Q: The target is UPF0102 protein GX138_04760 from a Bacillota bacterium: MKDRKSLGRYGENEAINYLENNDYIIRERNFLTPMGEIDIIAEKNNEIVFVEVKARSSFAYGEAYLSVGAKKKQKYRLMALFYIQNKFYQEPAYRFDIISILLDKRKERVVSLDHYKNAYV

The starting nanobody, numbered sequentially like the target, is: QVQLQESGGGLVQAGGSLRLSCAVSGSSIPLDYMGWYRQAPGKQREFVASISKDGSTKYRDSVKGRFTISRDNAKNTVYLQMNSLKPEDTAVYYCNAFYILYGEELKILQYWGQGTQVTVSS

A: Every structure and outcome here is a computed prediction, not a laboratory measurement.

Q: What's the binding verdict on changing the binder's Ser50 to Met, in CDR2?

A: Unfavorable: predicted binding is far weaker. Ser50 rests against target Pro34 and hydrogen-bonds to its backbone. With Met, no reliable bound arrangement emerges, perhaps because the longer side chain lacks both room and a hydroxyl.

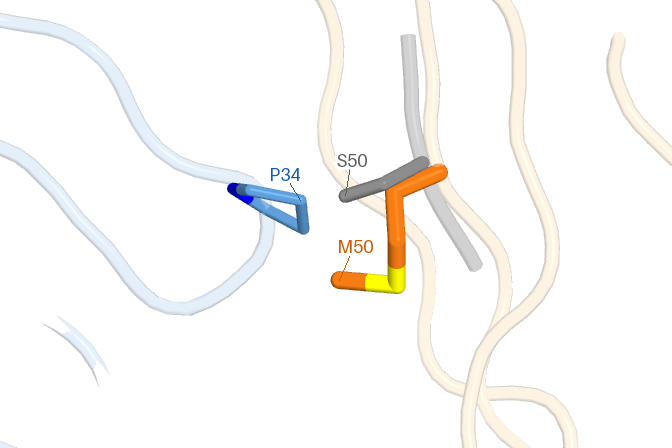
Ser50 to Met is shown beside target Pro34, with the old side chain gray, the new one orange and target residues blue. In every panel, a dashed line is a polar contact in that particular model; the discussion ignores those that don't recur across predictions.

Q: Would Ser50 to Asn be a gain or a loss?

A: A predicted loss, though milder than with Met. Asn still touches target Pro34 but lacks the backbone hydrogen bond, suggesting that polarity cannot replace serine's size and geometry.

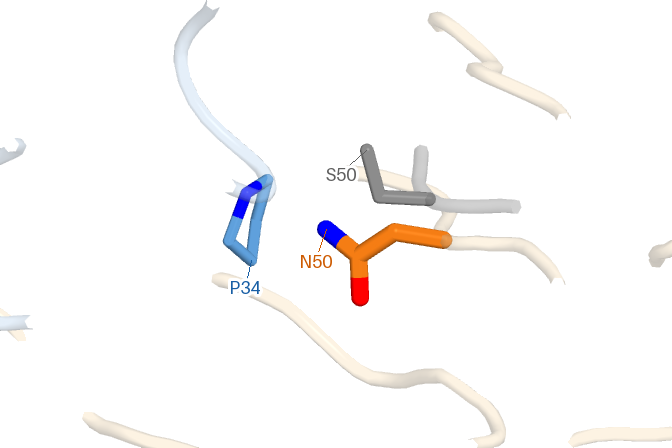
Ser50 to Asn is shown beside target Pro34.

Q: How does the design with Phe98 to Tyr, in CDR3, compare with the starting baseline?

A: It is predicted to bind far more weakly. Phe98 nestles against target Pro34, Met35 and Phe82, whereas the Tyr design cannot be placed with confidence. That nonpolar patch may have no space or partner for the added hydroxyl.

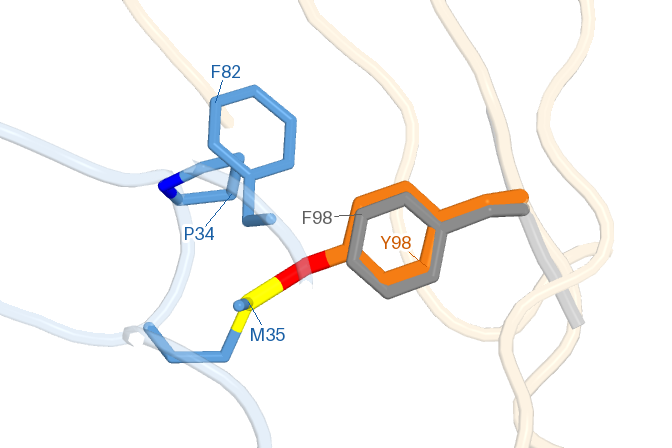
Phe98 to Tyr is shown with target Pro34, Met35 and Phe82.

Q: True or false: Ile108 to Leu, in CDR3, would favor binding.

A: True, by the prediction, and this design becomes the baseline. Leu keeps the contacts with target Leu81 and Phe82 and the backbone hydrogen bond to Gln85, while trading packing on Leu78 for Gln85. Its different branching may suit this target helix better, even though binder Gln110 loses its hydrogen bond to Gln85.

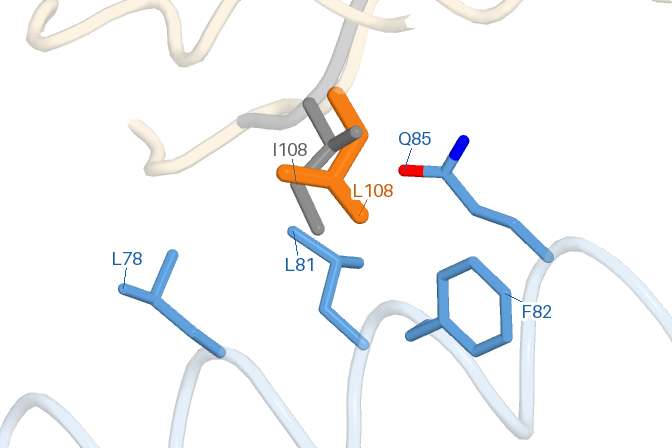
Ile108 to Leu is shown with target Leu78, Leu81, Phe82 and Gln85.

Q: What's the verdict on Ile100 to Met, in CDR3?

A: Unfavorable: modelled binding is weaker. Both side chains lie against target Leu78, and binder Gln110 even regains its bond to target Gln85, so the contacts don't explain the drop.

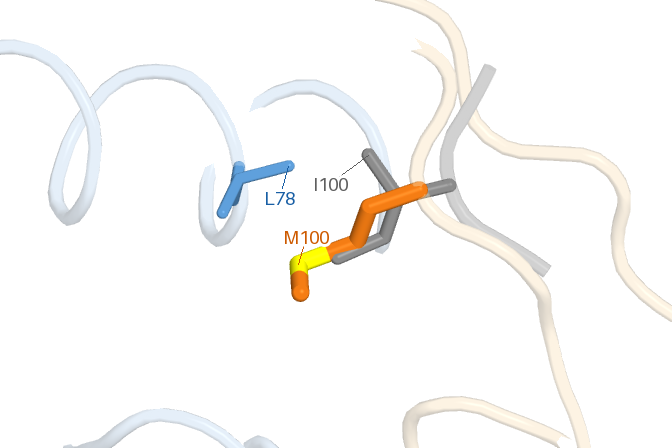
Ile100 to Met is shown beside target Leu78.

Q: Is Phe98 to Ile a gain or a loss?

A: Neither, as predicted, so Phe stays. Ile covers the same target residues, Pro34, Met35 and Phe82, suggesting that an aromatic ring is optional. Added contacts from binder Tyr102, Leu108 and Gln110 bring no net benefit.

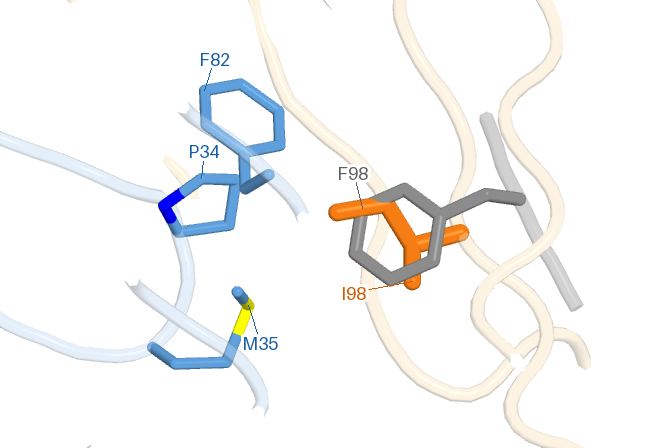
Phe98 to Ile is shown with target Pro34, Met35 and Phe82.

Q: Describe how the design with Asn96 to Ser, in CDR3, binds.

A: It is expected to bind much like the baseline, which stands. Asn only grazes target Phe82, and Ser makes no lasting contact. Elsewhere, binder Leu106 reaches target Arg77, while binder Lys58 and Gln110 lose packing on target Met35 and Phe82, respectively.

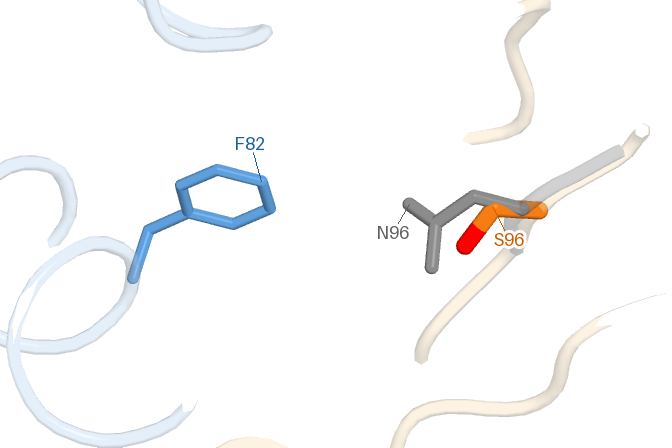
Asn96 to Ser is shown near target Phe82.

Q: True or false: Lys58 to Asn, in CDR2, would strengthen binding.

A: False; predicted binding is about the same, and Lys stays. Packing against target Met35 and Gly36 gives way to a hydrogen bond to the Pro34 backbone, apparently an even trade.

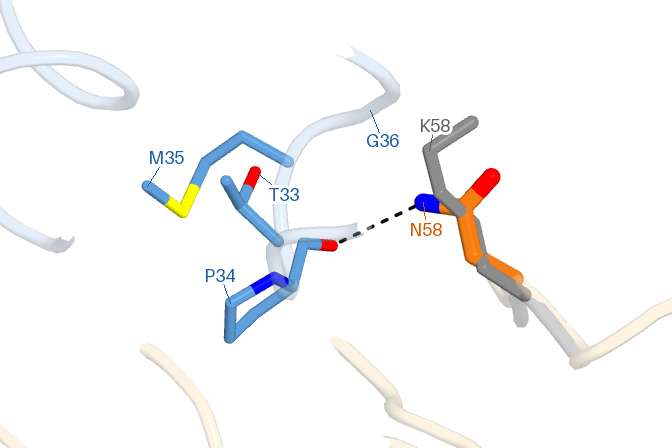
Lys58 to Asn is shown with target Thr33, Pro34, Met35 and Gly36.

Q: What's the verdict on Tyr102 to Asn, in CDR3?

A: Indifferent: computed binding hardly moves, so the baseline holds. Either residue merely brushes target Gln74, and a new contact between binder Leu106 and target Arg77 makes no evident difference.

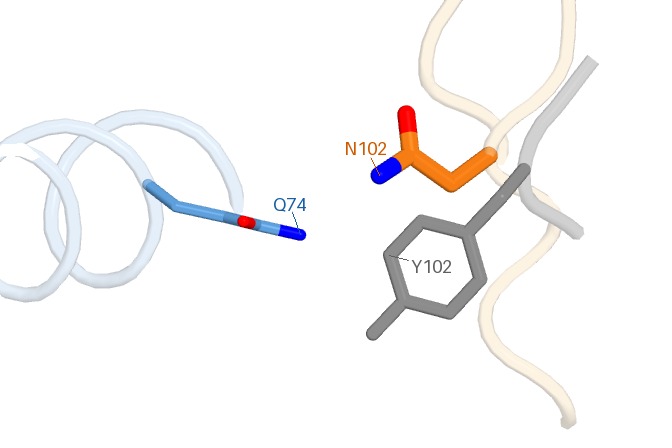
Tyr102 to Asn is shown near target Gln74.

Q: Would Leu106 to Glu, in CDR3, be a gain or a loss?

A: Neither one is predicted, so Leu remains. Glu keeps the contact with target Leu78 and adds a hydrogen bond to Gln74 and a salt bridge with Arg77. The cost of drawing a charge out of water may cancel those additions.

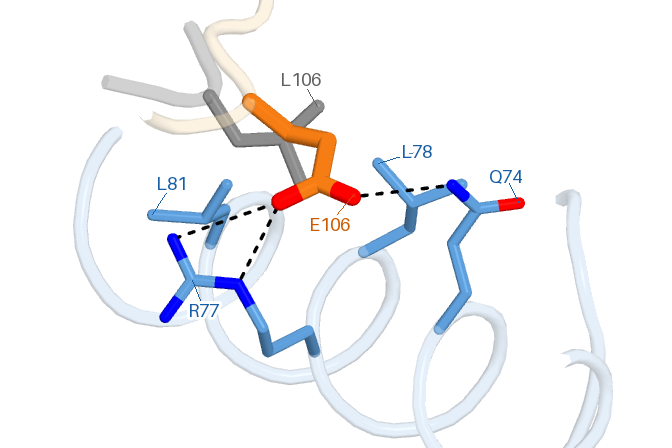
Leu106 to Glu is shown with target Gln74, Arg77, Leu78 and Leu81.

Q: How does Leu108 to His compare with the baseline?

A: This design is predicted to bind far more weakly. Leu fits against target Leu81, Phe82 and Gln85, but His leaves the complex without a convincing arrangement. A rigid, polar ring probably suits this largely greasy surface poorly.

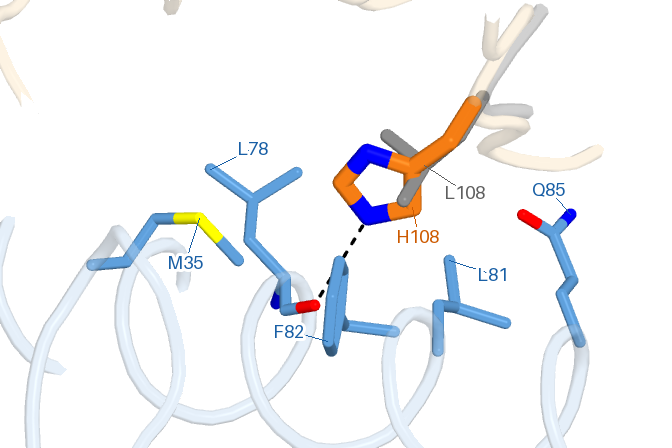
Leu108 to His is shown with target Met35, Leu78, Leu81, Phe82 and Gln85.

Q: True or false: Gln110 to Trp, in CDR3, would favor binding.

A: False; it is predicted to weaken binding. Gln touches target Phe82, and Trp extends that to Gln85 and Asn86, but binder Ser50 loses its hydrogen bond to target Pro34. The bulky ring may shift how the nanobody sits.

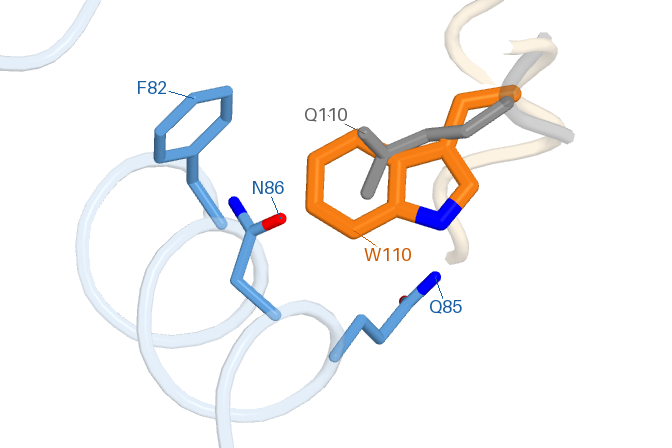
Gln110 to Trp is shown with target Phe82, Gln85 and Asn86.

Q: What's the verdict on Tyr102 to Ser?

A: Indifferent: no real difference is predicted, and Tyr stays. The glancing contact with target Gln74 disappears, again suggesting that this side chain contributes little.

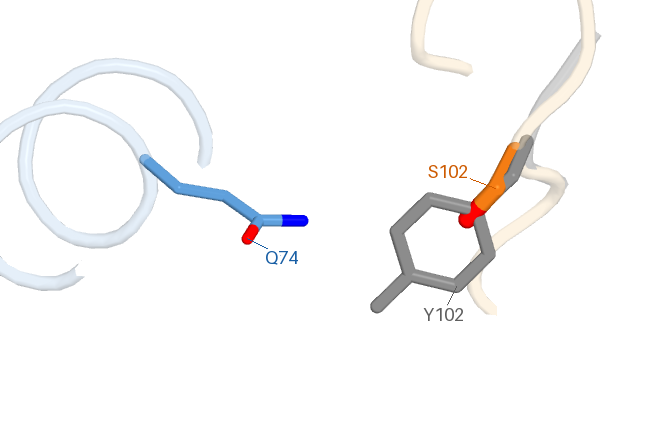
Tyr102 to Ser is shown near target Gln74.

Q: Is Leu108 to Lys a gain or a loss?

A: A large predicted loss. Leucine's fit against target Leu81, Phe82 and Gln85 gives way to an uncertain placement of the whole binder. Burying a charge among nonpolar side chains is a likely cause.

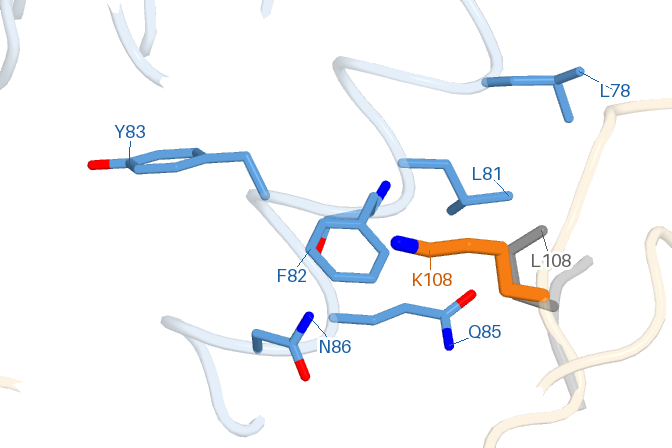
Leu108 to Lys is laid onto the baseline's pose, with target Leu78, Leu81, Phe82 and Gln85 among the residues drawn.

Q: Describe how Lys58 to Phe compares with the baseline.

A: This design is predicted to bind more tightly and becomes the baseline, retaining Leu108. Lys leans on target Met35 and Gly36, whereas Phe meets Leu32 and Gly36. Pairing the ring with a leucine plausibly helps, although binder Glu105 now lies near the like-charged target Glu91.

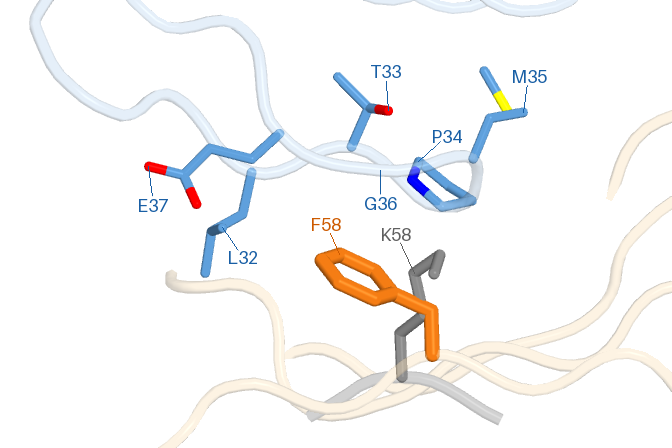
Lys58 to Phe is shown with target Leu32 through Glu37.

Q: True or false: Phe58 to Asp would favor binding.

A: False; modelled binding is far weaker. Asp loses the packing on target Leu32 and only skims Thr33, Pro34 and Gly36, though binder Tyr37 gains contact with target Pro34. A short, charged side chain seems a poor match here.

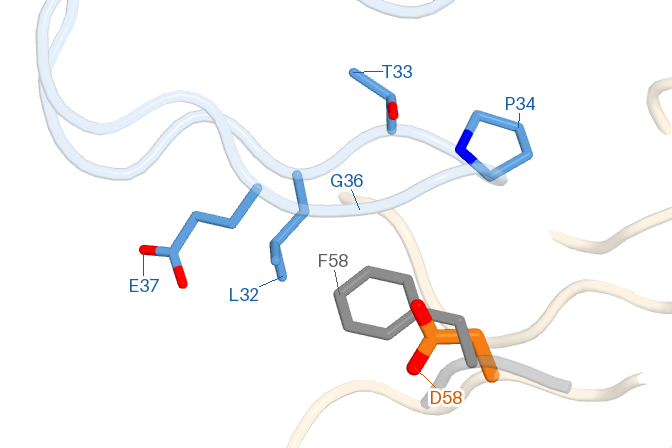
Phe58 to Asp is shown with target Leu32, Thr33, Pro34, Gly36 and Glu37.

Q: What's the verdict on Leu106 to Phe?

A: Indifferent: predicted binding is similar, so Leu stays. Phe keeps the contacts with target Leu78 and Leu81 and adds Arg77, while binder Gln110 gains a hydrogen bond to target Asn86. Position 106 appears tolerant of quite different chemistry.

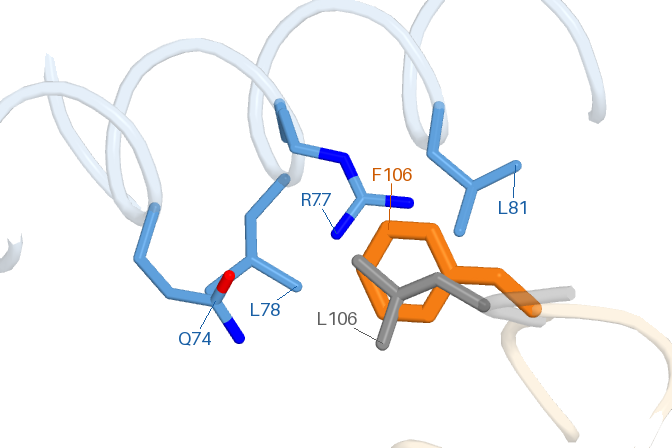
Leu106 to Phe is shown with target Gln74, Arg77, Leu78 and Leu81.

Q: Which design is best overall?

A: The one combining Ile108 to Leu and Lys58 to Phe. It is predicted to bind far better than the start, with moderate confidence in its interface: QVQLQESGGGLVQAGGSLRLSCAVSGSSIPLDYMGWYRQAPGKQREFVASISKDGSTFYRDSVKGRFTISRDNAKNTVYLQMNSLKPEDTAVYYCNAFYILYGEELKLLQYWGQGTQVTVSS

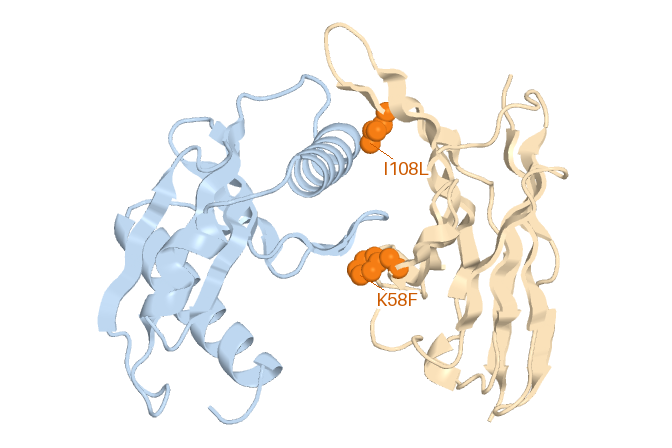
The final complex is shown with the target pale blue, the binder pale orange, and binder Phe58 and Leu108 as orange spheres.

Q: What does this target want from a binder?

A: The predictions favor well-fitted nonpolar side chains on two patches. Along target Leu32 to Gly36, binder Tyr33, Phe47 and Phe58 supply packing, and small Ser50 supplies a hydrogen bond to the backbone. Binder position 98, as Phe or Ile, bridges to the second patch, the target helix bearing Leu78, Leu81, Phe82 and Gln85. There, binder Leu108 and Ile100 are preferred, supported by Tyr37, Leu106 and Gln110.

On the binder, the predictions disfavor Met or Asn at 50, Asp at 58, Tyr at 98, Met at 100, His or Lys at 108, and Trp at 110. Positions 96, 102 and 106 tolerate the changes tried, but extra contacts alone do not ensure stronger predicted binding.